User: The target is an mRNA interferase from Bacillota: MFPKRGELWWANLGQGSGSEQQGTRPVLIIQNNVGNRFSTTTIVAAITDADKKPIPTHVQLGNDNGLPNSSTVMLEQIRTIDKERLESKIGDLSQTDMRLISKAIRISVGLVDDW

The starting binder is a nanobody: QVQLVESGGGLVQPGGSLRLSCAASGSISSSYVMGWYRQAPGKQRELVAHIKSDGSTNYADSVKGRFTISRDNAKNTVYLQMNSLKPEDTAVYYCNEQGREYDSSGNPTGYGKVSWGQGTQVTVSS

In silico complex, binder last:
């Protein structure tokens, strides 16, 4: 069993510094599934239910993904974590939401302009 | 930090029912979200259901129509009524409480800490 791209998980992010996300938080798995299967680590994006100003690297999620509140994925807050930090699976994003996530990732890492 | 203790697990035949209870050490009336998760042998722990402070609920597709989550704030207890049980429902069931973070002005700033119980075994077998 391995975490798959597009899955939502509670993850233990530990202690952070300043404005960093810390503690157990929801995350989105964004790493490709070859990496998810064979690596000890995965790549995640942070999720919040706080109101956020719209910017191109934020994706407002739709419904029926298992999160208790309307939530935003922040693709500017990507990090590598050990898979052991993943605690419990919350649910899966729709294909529609994952297309938006993929676009926001490309913007966040400078592969396309964010006009 | 709230401590959580699950009870009500056991052995039941397919098609049977069980009611799980999750007792909290403190008030759950202000708890942001209470939930049930399960972990089957060799599988990842996954969401079953959650209930918010306003009473709204969400269920995993695999349990919709069969399971009902509820809360009794006066008893500081969350329940999972499990009907029409199937062998694939066999798992350790965990209760959790999920908080919310706020700034000094009381505005929400994000998802907060999650607290877990120790789990209760449910076995569905003939």
């Amino acid at each position: 069993m391995f975490p798959k791209r597009g899955e939502l998980w509670w993850a233990n992010l530990g202690q952070g510094s300043g404005s960093e996300q810390q503690g157990t938080r929801p995350v989105l798995i964004i790493q490709n599934n070859v990496g998810n299967r064979f690596s000890t680590t995965t790549i995640v994006a942070a999720i919040t239910d706080a109101d956020k100003k719209p910017i191109p690297t934020h994706v407002q999620l739709g419904n029926d993904n298992g999160l208790p509140n309307s939530s935003t994925v922040m693709l500017e807050q990507i990090r590598t974590i050990d898979k052991e930090r993943l605690e419990s699976k919350i649910g899966d994003l729709s294909q529609t939401d994952m297309r938006l996530i993929s676009k926001a990732i490309r913007i966040s890492v400078g592969l396309v302009d964010d006009w | 930090q709230v401590q959580l203790v699950e009870s009500g697990g056991g052995l039941v035949q397919p098609g049977g029912s069980l009611r799980l209870s999750c007792a909290a050490s403190g008030s759950i009336s202000s708890s942001y979200v209470m939930g049930w998760y399960r972990q089957a042998p060799g599988k990842q722990r996954e969401l079953v259901a959650h209930i918010k402070s306003d009473g709204s609920t969400n269920y995993a597709d695999s349990v919709k129509g069969r399971f009902t989550i509820s809360r009794d704030n006066a008893k500081n207890t969350v329940y999972l009524q499990m009907n029409s049980l199937k062998p694939e429902d066999t798992a350790v069931y965990y209760c959790n409480e999920q908080g919310r973070e706020y700034d000094s002005s009381g505005n929400p700033t994000g998802y907060g800490k999650v607290s877990w119980g120790q789990g209760t075994q449910v076995t569905v077998s003939s």

How does it sit on the target?

Expert: All structures and outcomes here are model predictions, so experiments might show something different. Numbering runs sequentially along each chain, not by an antibody scheme.

The binder's framework residues Arg45 and Leu47 form backbone hydrogen bonds with Lys89 in a target strand. CDR1 and CDR2 meet the target loop around Pro68. In CDR3, Arg100 and Glu101 form salt bridges with target Asp49 and Arg25, respectively. Binder Tyr37, Gln98, Tyr111 and Val114 gather around target Trp10.

User: What happens with leucine in place of Pro108 and arginine in place of Tyr111, both in CDR3?

Expert: Predicted binding is greatly reduced. Pro108 only grazes target Ala50, whereas Tyr111 lies against target Trp10, Pro26, Thr48, Asp49 and Pro68 and hydrogen-bonds to Ser71. Losing that ring is a plausible cause, but the edits come together and the variant cannot be placed reliably.

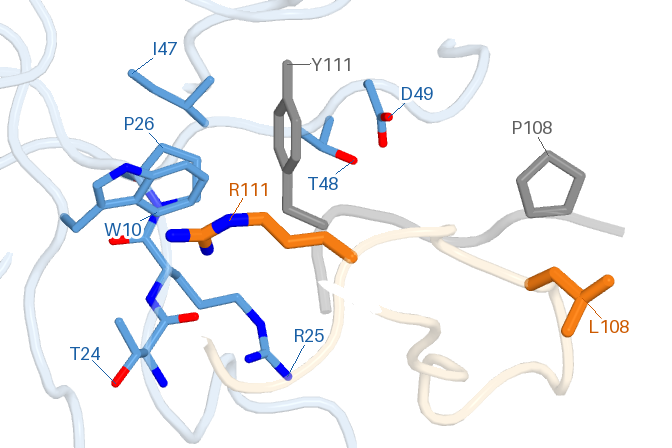
Arginine in place of Tyr111 and leucine in place of Pro108, overlaid on the earlier pose near target Trp10 and Asp49, with old side chains gray, new ones orange and target residues blue. Dashes in these pictures mark polar contacts in a single prediction; the discussion ignores those that don't recur across predictions.

User: And alanine in place of Gly110, with phenylalanine in place of Tyr111?

Expert: This variant is a poorer predicted binder than the start. Ala110 gains packing and a backbone hydrogen bond with target Asp49, but Phe111 sits against target Arg25, Pro26, Ile47 and Thr48, without tyrosine's hydrogen bonds or its contacts with Trp10 and Pro68. Either edit could be responsible.

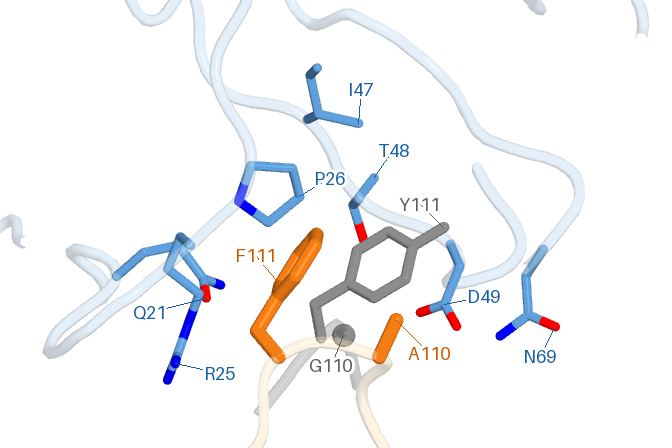
Phenylalanine in place of Tyr111 and alanine in place of Gly110, near target Pro26, Thr48 and Asp49.

User: What about tryptophan in place of Val33 and asparagine in place of Glu101?

Expert: Predicted binding is sharply reduced. In CDR1, Trp33 rests on target Pro68 as valine does, while Asn101 gives up the salt bridge to target Arg25. Binder His50 also loses its hydrogen bond to target Gly66. Added bulk and lost charge may both contribute.

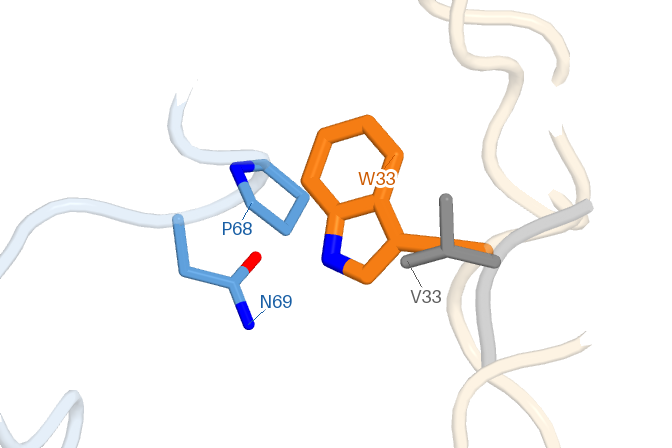
Tryptophan in place of Val33, beside target Pro68 and Asn69.

User: How does proline in place of Val114 fare?

Expert: Predicted binding is improved, making this the best design so far. Valine touches target Trp10 and Thr24, and proline keeps only Trp10, so the contacts do not explain the gain. Proline's restricted backbone may steady CDR3.

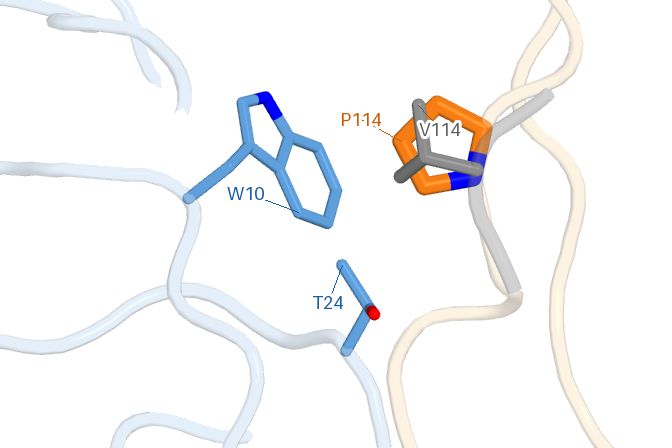
Proline in place of Val114, beside target Trp10 and Thr24.

User: Keeping Pro114, what does tyrosine in place of Asn58 do?

Expert: It gives a better predicted binder and is carried forward. In CDR2, asparagine only brushes target Asp64 and Gly66, while tyrosine lies along Asp64, Asn65 and Gly66. The broad ring probably covers this loop better, although binder Pro114 loses contact with target Trp10.

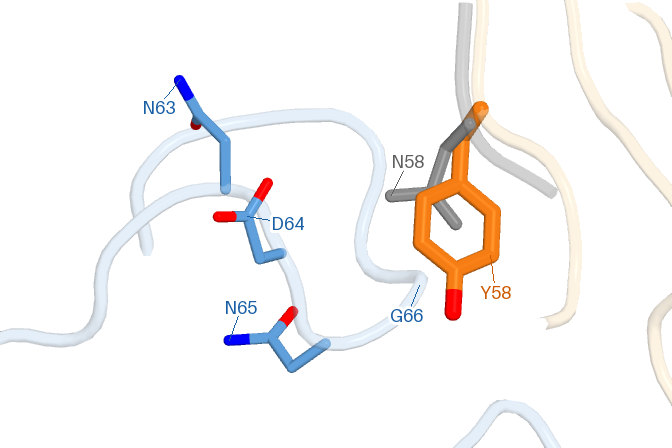
Tyrosine in place of Asn58, beside target Asp64, Asn65 and Gly66.

User: What about aspartate in place of Tyr111 and glycine in place of Pro114?

Expert: Against the best design so far, predicted binding is greatly reduced. The binder shifts, and Asp111 merely grazes target Thr24, with all of tyrosine's packing gone. Gly114 makes no lasting contact, whereas proline in this background touches Thr24. Ring loss and a looser loop could both matter.

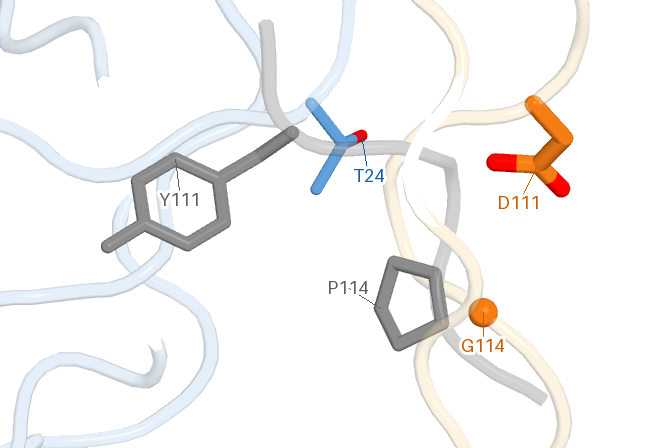
Aspartate in place of Tyr111 and glycine in place of Pro114, near target Thr24, with the old binder overlaid on the new pose.

User: And arginine in place of His50, in CDR2?

Expert: The result is a poorer predicted binder. Both residues hydrogen-bond to the backbone of target Gly66 and touch Pro68. Elsewhere, binder Gln98 gains contact with target Pro68, and binder Pro114 leaves target Thr24. These small changes offer no clear explanation.

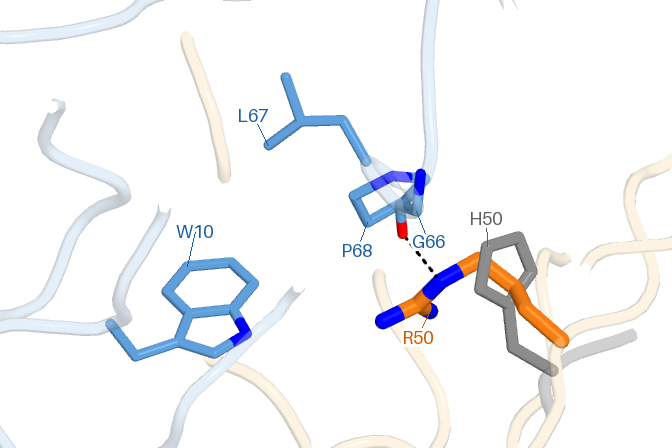
Arginine in place of His50, near target Gly66, Leu67 and Pro68.

User: What does lysine in place of Tyr111 do alone?

Expert: Predicted binding is greatly reduced. The pose moves, and lysine finds no stable partner on the target. A flexible, charged chain seems unable to replace a flat ring against target Trp10, Pro26 and Pro68.

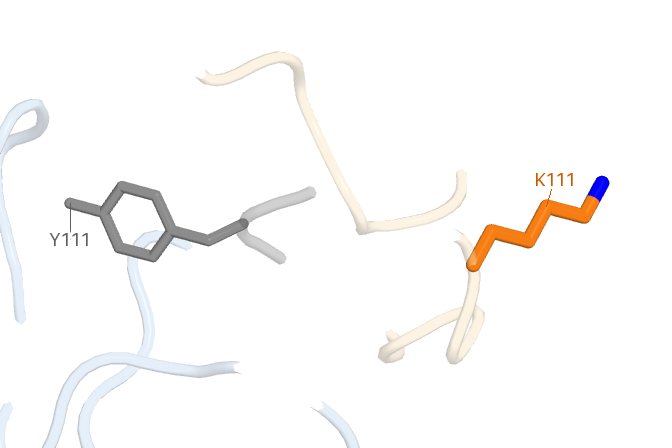
Lysine in place of Tyr111, with the old binder overlaid on the new pose and no target residue near enough to draw.

User: How about leucine in place of Gln98 and arginine in place of Lys113?

Expert: Predicted binding is improved, and both CDR3 edits join Pro114 and Tyr58. Leu98 keeps glutamine's contact with target Trp10, and its nonpolar side chain may suit that ring better. Arg113 lightly touches target Gln21 and Thr24, where lysine has no consistent contact. Binder Tyr111 also gains target Leu67, and binder Pro114 regains Trp10. Neither edit can be credited alone.

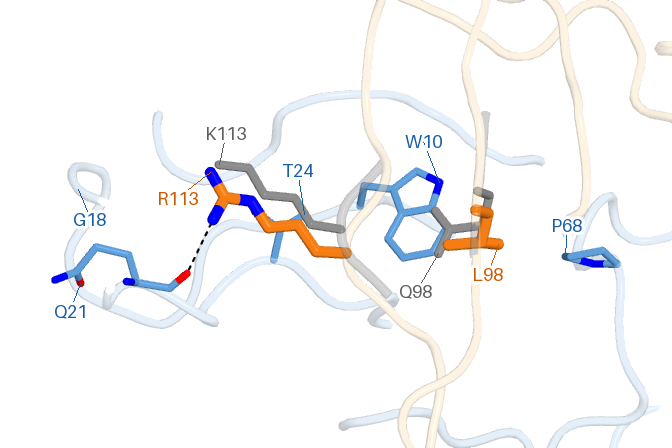
Leucine in place of Gln98 and arginine in place of Lys113, near target Trp10, Gln21 and Thr24.

User: On that design, what about histidine in place of Tyr111?

Expert: It makes a poorer predicted binder. Histidine still meets target Trp10, Pro26, Asp49 and Pro68, but lacks tyrosine's hydrogen bonds and its packing with Thr48, Leu67 and Asn69. Binder Lys52 and Arg100 each lose a hydrogen bond too. The smaller, more polar ring probably fills the site less well.

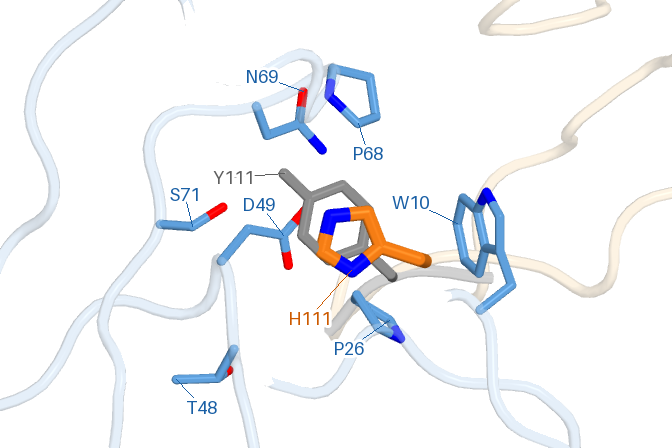
Histidine in place of Tyr111, among target Trp10, Pro26, Asp49 and Pro68.

User: And tyrosine in place of both His50 and Gly110?

Expert: Predicted binding is reduced. Tyr50 spreads over target Gly66, Leu67 and Pro68, hydrogen-bonding to the backbone of Leu67 instead of Gly66. Tyr110 reaches target Asn69, whereas glycine skims Thr48, Asp49 and Ala50. Binder Arg100 loses its hydrogen bond to the Asp49 backbone. Either larger side chain might disturb the fit.

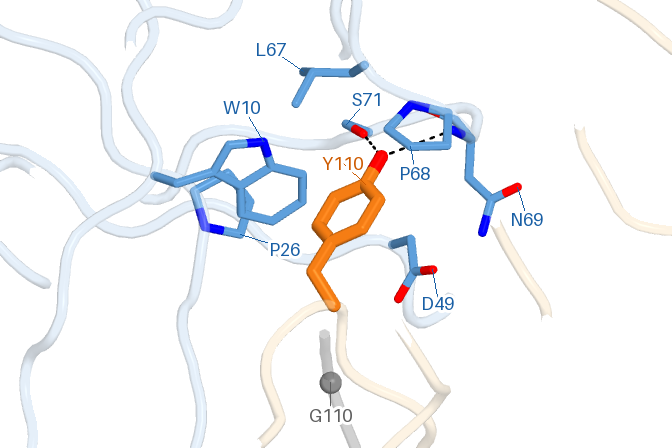
Tyrosine in place of Gly110, near target Asp49 and Asn69, with the old binder overlaid on the new pose.

User: What happens with asparagine back in place of Tyr58?

Expert: This variant is a poorer predicted binder. Packing along target Asp64 to Gly66 gives way to glancing contacts, supporting the idea that the ring helps by covering that loop.

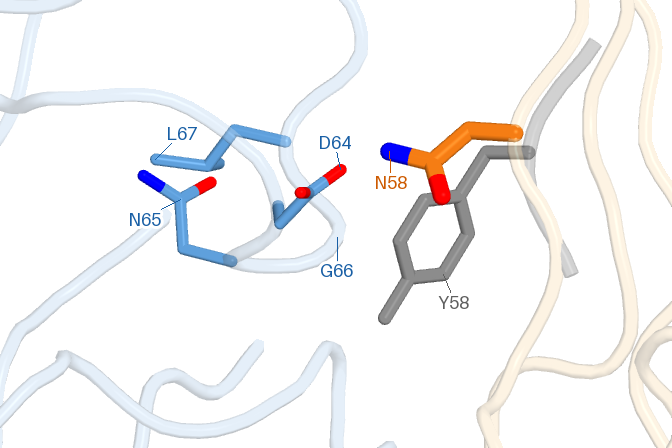
Asparagine in place of Tyr58, beside target Asp64, Asn65 and Gly66.

User: What about phenylalanine in place of Tyr111 by itself?

Expert: Predicted binding is essentially unchanged, and tyrosine stays. Phenylalanine keeps contact with target Trp10, Asp49 and Pro68 without tyrosine's hydrogen bonds, suggesting that the ring matters more than the hydroxyl. This casts suspicion on Ala110 in the earlier pairing, though the background differs.

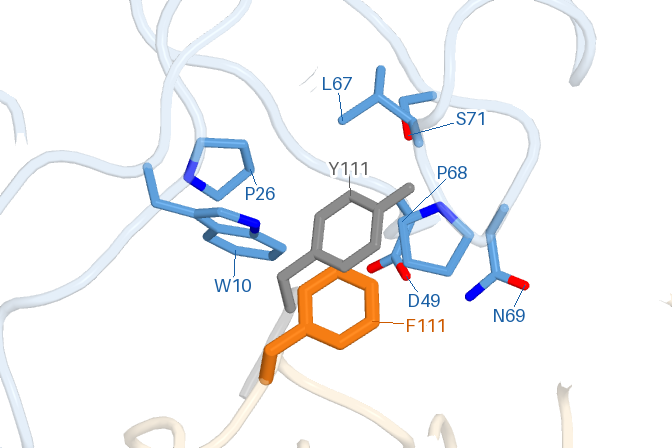
Phenylalanine in place of Tyr111, among target Trp10, Asp49 and Pro68.

User: And lysine in place of Arg100?

Expert: There is little change in predicted binding, so arginine stays. Lysine keeps the salt bridge with target Asp49 but loses the hydrogen bond to its backbone. The positive charge appears to be enough.

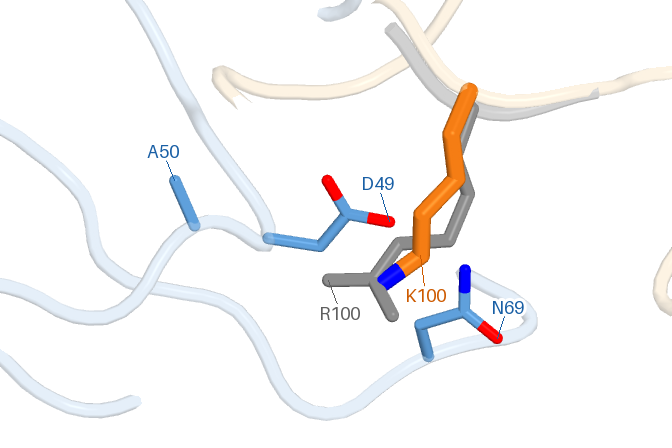
Lysine in place of Arg100, near target Asp49, Ala50 and Asn69.

User: How does aspartate in place of Tyr111 fare alone?

Expert: It is a far poorer predicted binder. Tyrosine's packing and hydrogen bonds vanish, and a negative charge sits near target Asp49, whose backbone also loses its bond to binder Arg100. Repulsion probably adds to the cost of losing the ring.

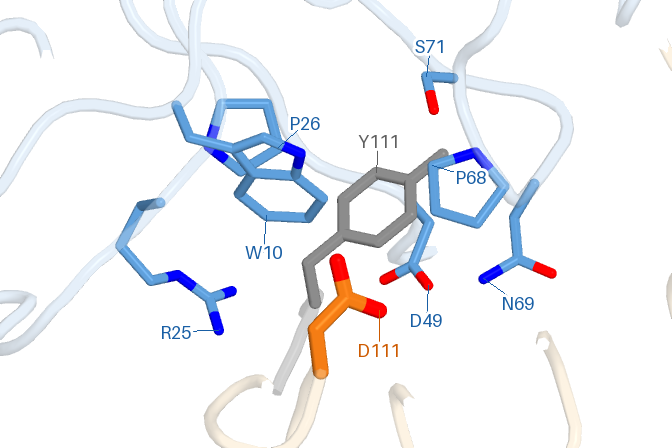
Aspartate in place of Tyr111, near target Trp10, Asp49 and Pro68.

User: Which design is best overall?

Expert: It has tyrosine in place of Asn58, leucine in place of Gln98, arginine in place of Lys113 and proline in place of Val114. Predicted binding is greatly improved over the start, and the interface is modelled with confidence.

Its sequence is: QVQLVESGGGLVQPGGSLRLSCAASGSISSSYVMGWYRQAPGKQRELVAHIKSDGSTYYADSVKGRFTISRDNAKNTVYLQMNSLKPEDTAVYYCNELGREYDSSGNPTGYGRPSWGQGTQVTVSS

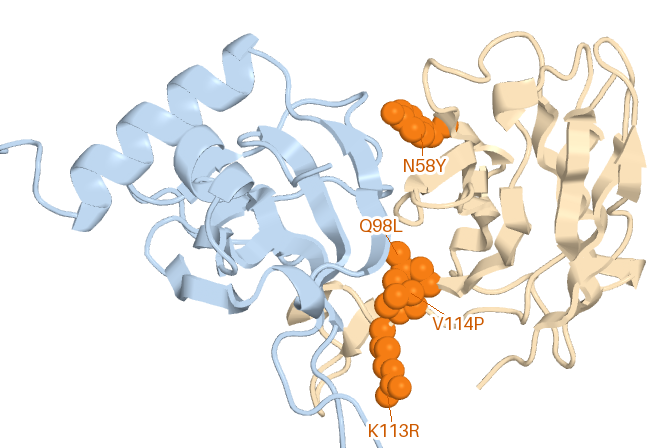
The final complex, with the target pale blue, the binder pale orange and side chains that differ from the start as orange spheres.

User: What does this target want from a binder?

Expert: The predictions favor tyrosine or phenylalanine at binder position 111, against target Trp10 and Pro68, and tyrosine at 58, over the target's Asp64 to Gly66 loop. They also favor proline at 114, and leucine at 98 together with arginine at 113. Either arginine or lysine serves at 100, opposite target Asp49. Binder Tyr37, Arg45 and Leu47 hold the target's strands and binder Lys52 meets its Pro68 loop, though no variant tests these positions.

The predictions disfavor a charged side chain at 111 and, less strongly, histidine there or arginine at 50. Enlarging binder Gly110 or Val33, or removing the charge of Glu101, also looks risky, but that evidence comes only from paired edits.